The starting design is a 63-residue helical minibinder, and its target is a TetR-family bacterial regulatory protein from Collinsella. The structures and binding effects described here come from computation and should not be taken as experimental results.

Target: MDADKPTRIVDGTSDEIVASVRRLACERGYASLTVRDVLKDLHITNRVFYNRFANIDEVLDVVYRDIAGKVRESLCALYDGEGDFFEHVRHVAERTLHLSYTAKQNFNQFVFEADSVGEENFAWWDREIRALIAQGKRLGVVRADLDEAQSSYAIWCFIRGFNADALGRGIPEDEALARFRYGFDLMLSGMRA

Starting design: SKMEEMLAELREKAKTADPKSLRFAATIMAFDNKEEGLTPEELFNSWIELLDKVDEIIEEKKK

The binder rests mainly on its second and third helices. From helix 2, Phe24, Ile28 and Phe31 cover a stretch of the target that includes Val63, Ile67 and Val71, while Asp32 forms salt bridges with the target's Arg22 and Lys70. From helix 3, Phe44, Trp47, Ile48 and Leu51 lie around the target's Leu75, Leu99 and Thr102. Each trial edits the working design, meaning the best one so far.

Problem: Is p.Glu41Asp with p.Trp47Ser a predicted gain, loss or neutral change for binding?

Solution: A loss. In the binder's helix 3, Glu41 hydrogen-bonds to the target's His91, and Trp47 lies against its Val71, Leu99 and Phe110. Aspartate shortens the acid's reach and serine removes a large nonpolar surface. Either could matter, but the variant cannot be placed reliably on the target.

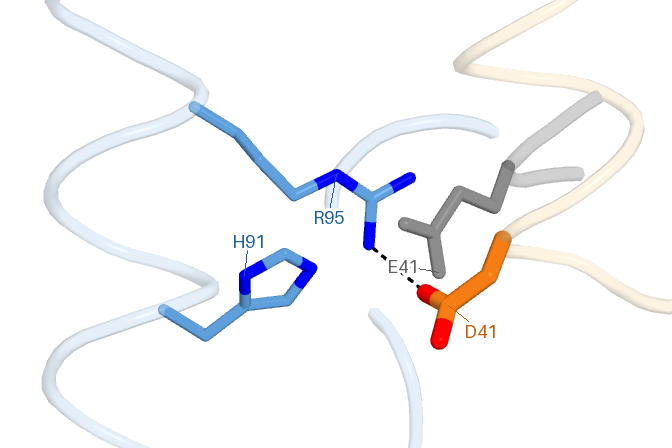
The p.Glu41Asp site with target His91 and Arg95, showing the old side chain in gray, the new one in orange and target residues in blue. Each close-up shows one of several predicted models, with close polar atoms joined by dashes; a bond that most other predictions lack is treated as absent in the text.

Problem: Would one expect p.Phe24Leu with p.Glu41Lys to bind less well than the working design?

Solution: Yes, much weaker binding is expected. The binder's Phe24 covers the target's Val63, Val111 and Phe112, and leucine offers less surface. Lysine reverses the charge beside the target's His91. With no dependable model of the complex, the new contacts are unknown.

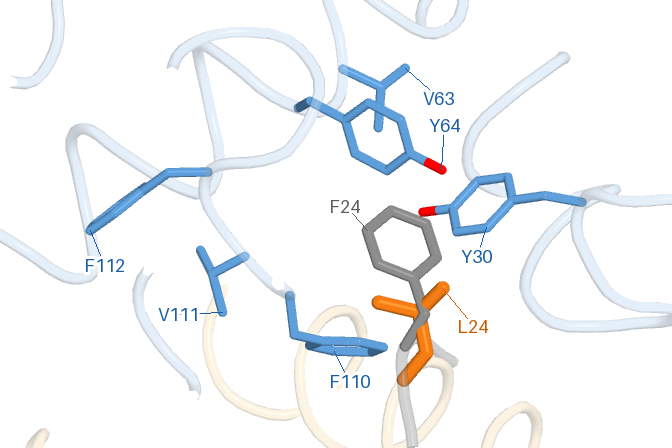
The p.Phe24Leu site with target Val63, Val111 and Phe112.

Problem: A basic question, but what do p.Arg23Met and p.Glu41Arg do to affinity?

Solution: They are predicted to reduce it. The binder's Arg23, in helix 2, sits near the target's Lys104, so methionine might ease a repulsion. Arginine at 41, however, replaces the acid that bonds to the target's His91. The docking is too uncertain to separate these effects.

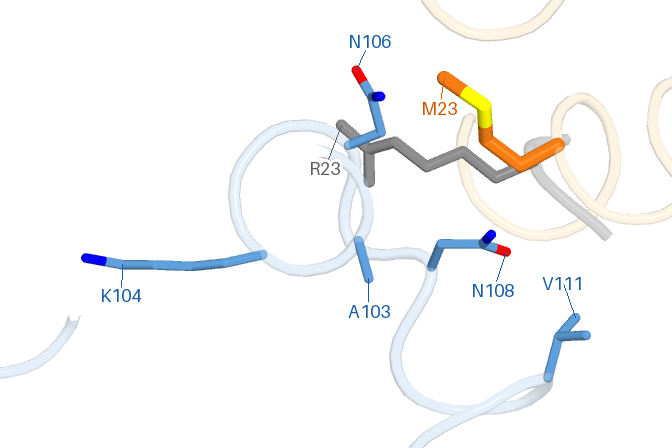
The p.Arg23Met site with target Lys104 and Asn106.

Problem: Following p.Ala17Met and p.Lys61Asn, how does the binder compare with the working design?

Solution: It is predicted to bind far better, and both edits are carried forward. Ala17, in the loop before binder helix 2, has no lasting contact, whereas the longer methionine reaches the target's Arg28 and Gly29. Nearby, the binder's Lys20 now meets target Tyr30 and its Ser21 hydrogen-bonds to that residue's backbone, although Trp47 loses target Phe110. Position 61, in helix 3, makes no steady contact either way. Anchoring the loop is a plausible explanation, but the edits are not tested separately.

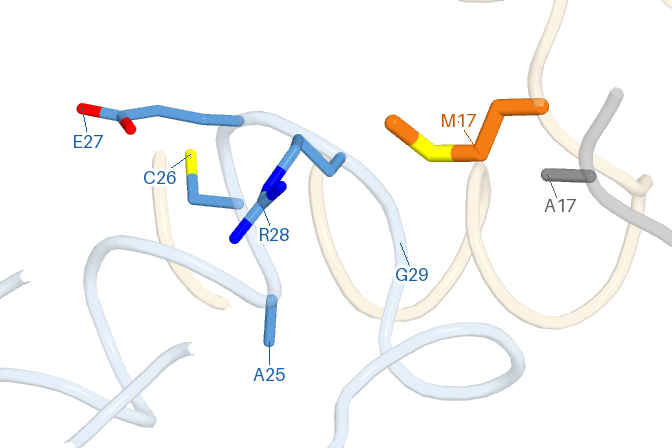
The p.Ala17Met site with target Glu27, Arg28 and Gly29.

Problem: If p.Ser21Asn and p.Trp47Glu were adopted, would they be worth keeping?

Solution: No, predicted binding declines sharply. In binder helix 2, Asn21 keeps serine's hydrogen bonds to the backbone of target Tyr30 and Ala31 but no longer packs against Tyr30. Glu47 gives up tryptophan's cover of target Val71 and Leu99 for a hydrogen bond to Ser74, probably a poor trade on a greasy patch. The binder's Phe24 and Phe31 also shed contacts.

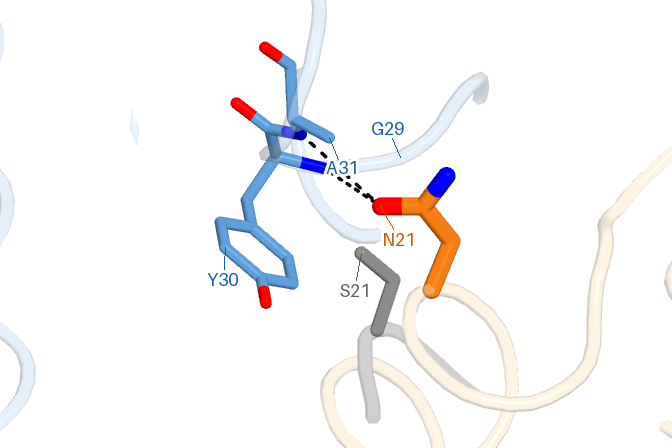
The p.Ser21Asn site with target Gly29, Tyr30 and Ala31.

Problem: Does p.Phe24Tyr with p.Glu41Gln count as a gain, a loss or neutral?

Solution: A large predicted loss. The binder's Phe24 now sits among target Ala25, Tyr30, Val63 and Tyr64. Tyrosine loses Val63, perhaps because its hydroxyl fits poorly there. Gln41 leaves target His91 and hydrogen-bonds to Arg95, but lacks the negative charge that would complement that arginine.

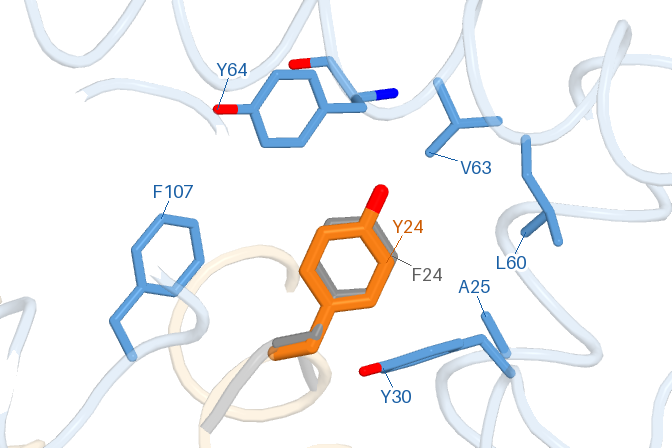
The p.Phe24Tyr site with target Ala25, Tyr30, Val63 and Tyr64.

Problem: Should we anticipate weaker binding from p.Ser21Asp with p.Ile28Arg?

Solution: Yes, far weaker binding is anticipated. The binder's Ser21 bonds to the target's backbone, and its Ile28, also in helix 2, nestles against target Arg22, Cys26 and Ile67. Both edits put charges into close-fitting sites, one of them beside a target arginine of like charge. That may be the trouble, though no trustworthy arrangement emerges to confirm it.

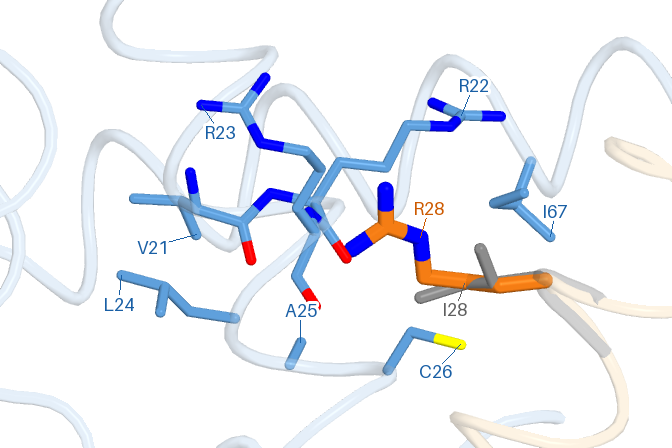
The p.Ile28Arg site, with the variant laid onto the earlier design's pose, beside target Arg22, Cys26 and Ile67.

Problem: Put simply, what do p.Met17Ala and p.Lys20Tyr do to affinity?

Solution: They greatly reduce it in the prediction. Returning the binder's loop to alanine removes the contacts with target Arg28 and Gly29, and binder Ser21 loses its bond to the backbone of target Tyr30. Tyr20 touches the same target residues as lysine, Tyr30 and Asn106. This supports the idea of methionine as an anchor, though the tyrosine could also be costly.

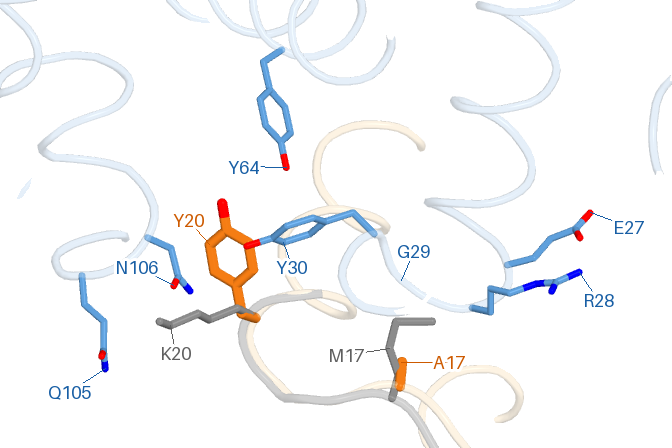
The p.Lys20Tyr and p.Met17Ala sites with target Arg28, Gly29, Tyr30 and Asn106.

Problem: After p.Phe24Pro and p.Phe31Leu, how does the binder measure up to the working design?

Solution: Its modelled binding is far worse. Both edits remove rings from binder helix 2. Pro24 touches target Tyr30 and Phe112 but gives up Ala25, Val63 and Tyr64, and proline may also distort the helix. Leu31 retains target Lys70 while losing Val71 and Ser74. Fresh contacts from the binder's Leu43 and Trp47 apparently do not compensate.

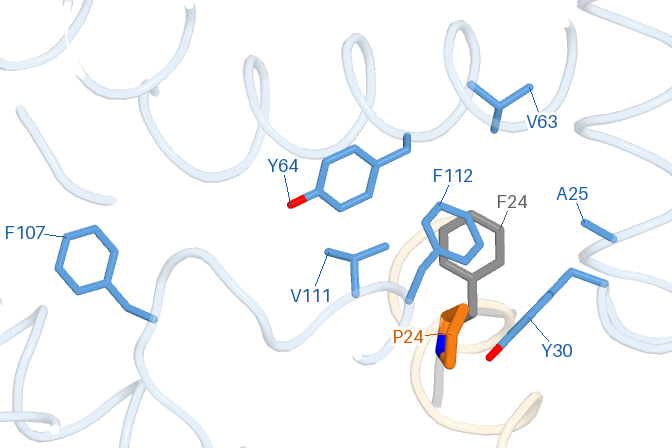
The p.Phe24Pro site with target Tyr30, Val63, Tyr64 and Phe112.

Problem: Would p.Glu41Lys and p.Ile48Phe be worth keeping for binding purposes?

Solution: No, computed binding falls steeply. The binder's Lys41 loses glutamate's hydrogen bond to target His91 and only grazes Ser74 and Arg95, the latter likely repelling it. Further along helix 3, Ile48 fits against target His98, Leu99 and Thr102. Phenylalanine keeps only His98, so the larger side chain actually reaches less of the target.

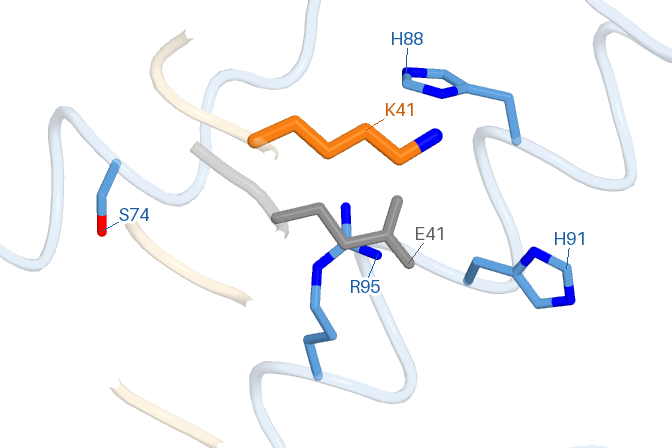
The p.Glu41Lys site with target Ser74, His91 and Arg95.

Problem: Which label suits p.Ile28Met with p.Glu41Lys: gain, loss or neutral?

Solution: Loss, and a large one by prediction. The binder's Met28 stays against target Arg22 and Ile67 but lets go of Cys26, which the branched isoleucine reaches. Lys41 leaves target His91 and Arg95 and merely brushes Ser74. Since this lysine also appears in earlier heavy losses, the methionine's own cost is unclear.

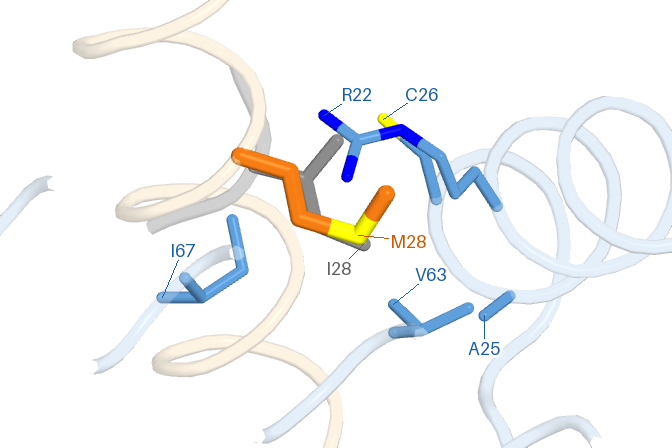
The p.Ile28Met site with target Arg22, Cys26 and Ile67.

Problem: Would one expect p.Phe24Leu with p.Leu51Ile to bind less well than the working design?

Solution: Yes, weaker binding is expected. The binder's Leu24 keeps target Tyr30 and Tyr64 but loses Ala25 and Val63. In helix 3, Ile51 touches target Thr102 just as leucine does. The visible change is at 24, suggesting that a nonpolar side chain also needs the right size and shape to fill this pocket.

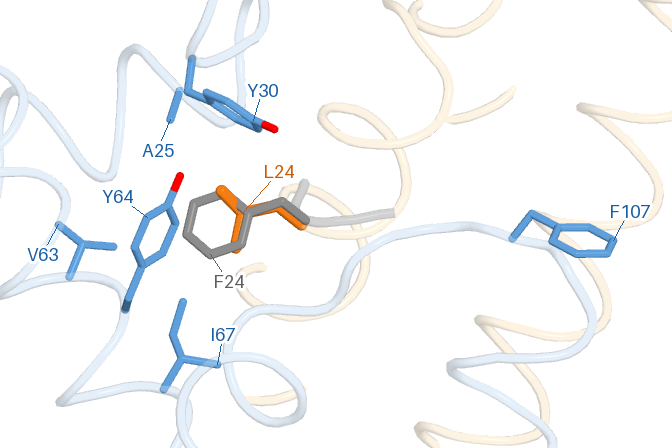
The p.Phe24Leu site with target Ala25, Tyr30, Val63 and Tyr64.

Problem: Forgive the simple question, but how do p.Ser21Tyr and p.Asp55Glu affect affinity?

Solution: They lower the predicted affinity. The binder's Tyr21 lies over target Gly29, Tyr30 and Ala31 without serine's hydrogen bonds to the backbone, and binder Met17 slips off Gly29. In helix 3, Asp55 forms a salt bridge with target Lys104, whereas the longer glutamate only skims Lys104 and Thr102. Keeping the charge does not preserve the pairing.

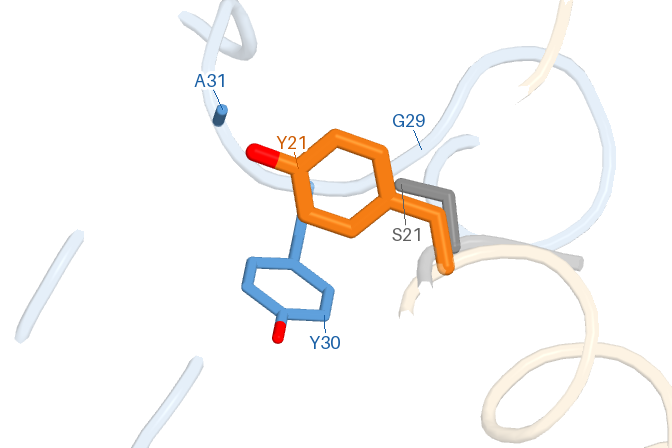
The p.Ser21Tyr site with target Gly29, Tyr30 and Ala31.

Problem: Following p.Phe31Tyr and p.Asn45Asp, how does the binder compare with the working design?

Solution: It is predicted to bind better, and both edits join the working design. The binder's Tyr31 keeps the ring's contacts with target Lys70, Val71 and Ser74 and adds a hydrogen bond to Ser74, which binder Leu43 now touches too. Position 45, in helix 3, has no steady partner before or after. The new hydroxyl is the likelier contributor, though an indirect effect of the aspartate remains possible.

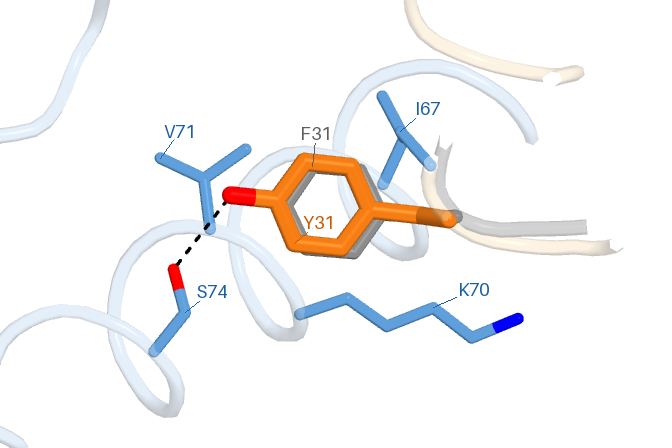
The p.Phe31Tyr site with target Lys70, Val71 and Ser74.

Problem: If p.Trp47Val and p.Asp52Leu were adopted, would they earn their place?

Solution: No, modelled binding declines. The binder's Val47 is nonpolar but seems too short to reach target Val71 and Leu99 as tryptophan does. Leu52, also in helix 3, touches target Thr102 where aspartate had no regular contact. Elsewhere, binder Asp32 loses its salt bridge to target Lys70.

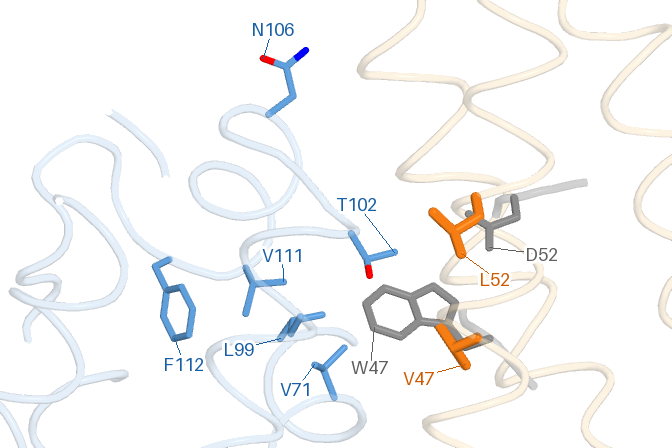
The p.Trp47Val and p.Asp52Leu sites with target Val71, Leu99 and Thr102.

Problem: Is p.Met17Thr with p.Phe24Leu a gain, a loss or neutral?

Solution: A large predicted loss. The binder's Thr17 loses methionine's hold on target Arg28 and hardly reaches Gly29. Leu24 keeps target Tyr64 but surrenders Ala25, Tyr30, Val63 and Val111. Binder Ser21 also loses its bond to the backbone of target Ala31, so shrinking both side chains seems to loosen this whole end of the interface.

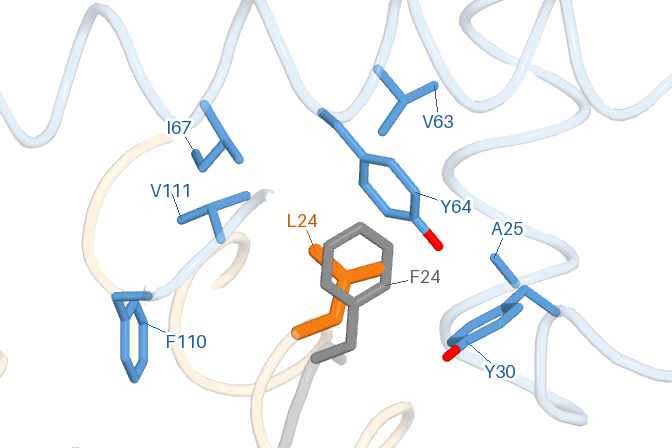
The p.Phe24Leu site with target Ala25, Tyr30, Val63, Tyr64 and Val111.

Problem: Should we anticipate weaker binding from p.Lys20Ala with p.Ser21Ile?

Solution: Yes, the prediction is weaker. The binder's Ala20 makes only glancing contact with target Tyr30, where lysine's long chain rests. Ile21 still touches target Gly29 and Tyr30, but it has no hydroxyl and the backbone hydrogen bonds vanish. A new bond from binder Arg23 to target Asn106 apparently does not make up the difference.

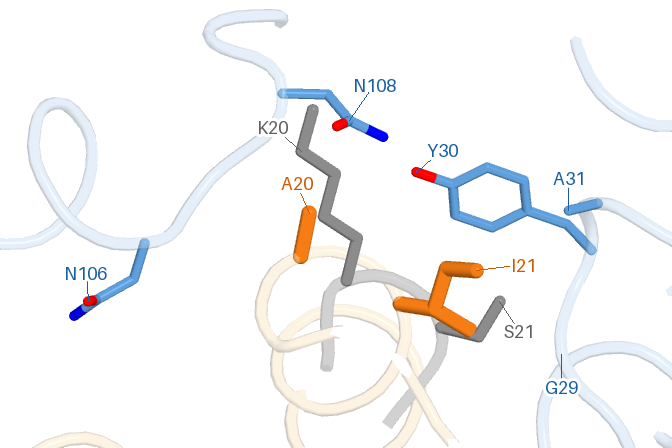
The p.Ser21Ile and p.Lys20Ala sites with target Gly29, Tyr30, Ala31 and Asn106.

The best design overall carries p.Ala17Met, p.Phe31Tyr, p.Asn45Asp and p.Lys61Asn. It is predicted to bind far better than the start, with a confidently modelled interface.

Final design: SKMEEMLAELREKAKTMDPKSLRFAATIMAYDNKEEGLTPEELFDSWIELLDKVDEIIEENKK

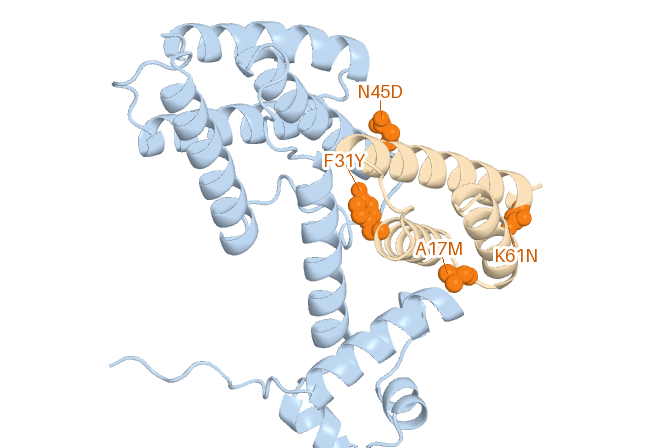
The whole final complex, with the target in pale blue, the binder in pale orange and the side chains that differ from the start as orange spheres.

What does this target want? Because the edits come in pairs, preferences at single positions are inferences. Around the target's Arg28 to Ala31, the predictions favor a long methionine at binder position 17, lysine at 20 and a small serine at 21 that bonds to the backbone. Along binder helix 2, they favor phenylalanine at 24 for the pocket by target Val63 and Tyr64, branched isoleucine at 28, and tyrosine at 31, whose hydroxyl finds a partner in target Ser74.

On binder helix 3, they favor glutamate at 41, facing target His91 and Arg95, a broad tryptophan at 47 over target Val71 and Leu99, and isoleucine at 48. The binder's Asp32 salt bridges and Phe44 packing also carry the modelled interface, though neither is varied. The predictions weigh against shrinking the aromatic side chains or Met17, enlarging Ser21, putting charges into nonpolar sites, and shortening, neutralizing or reversing the acid at 41.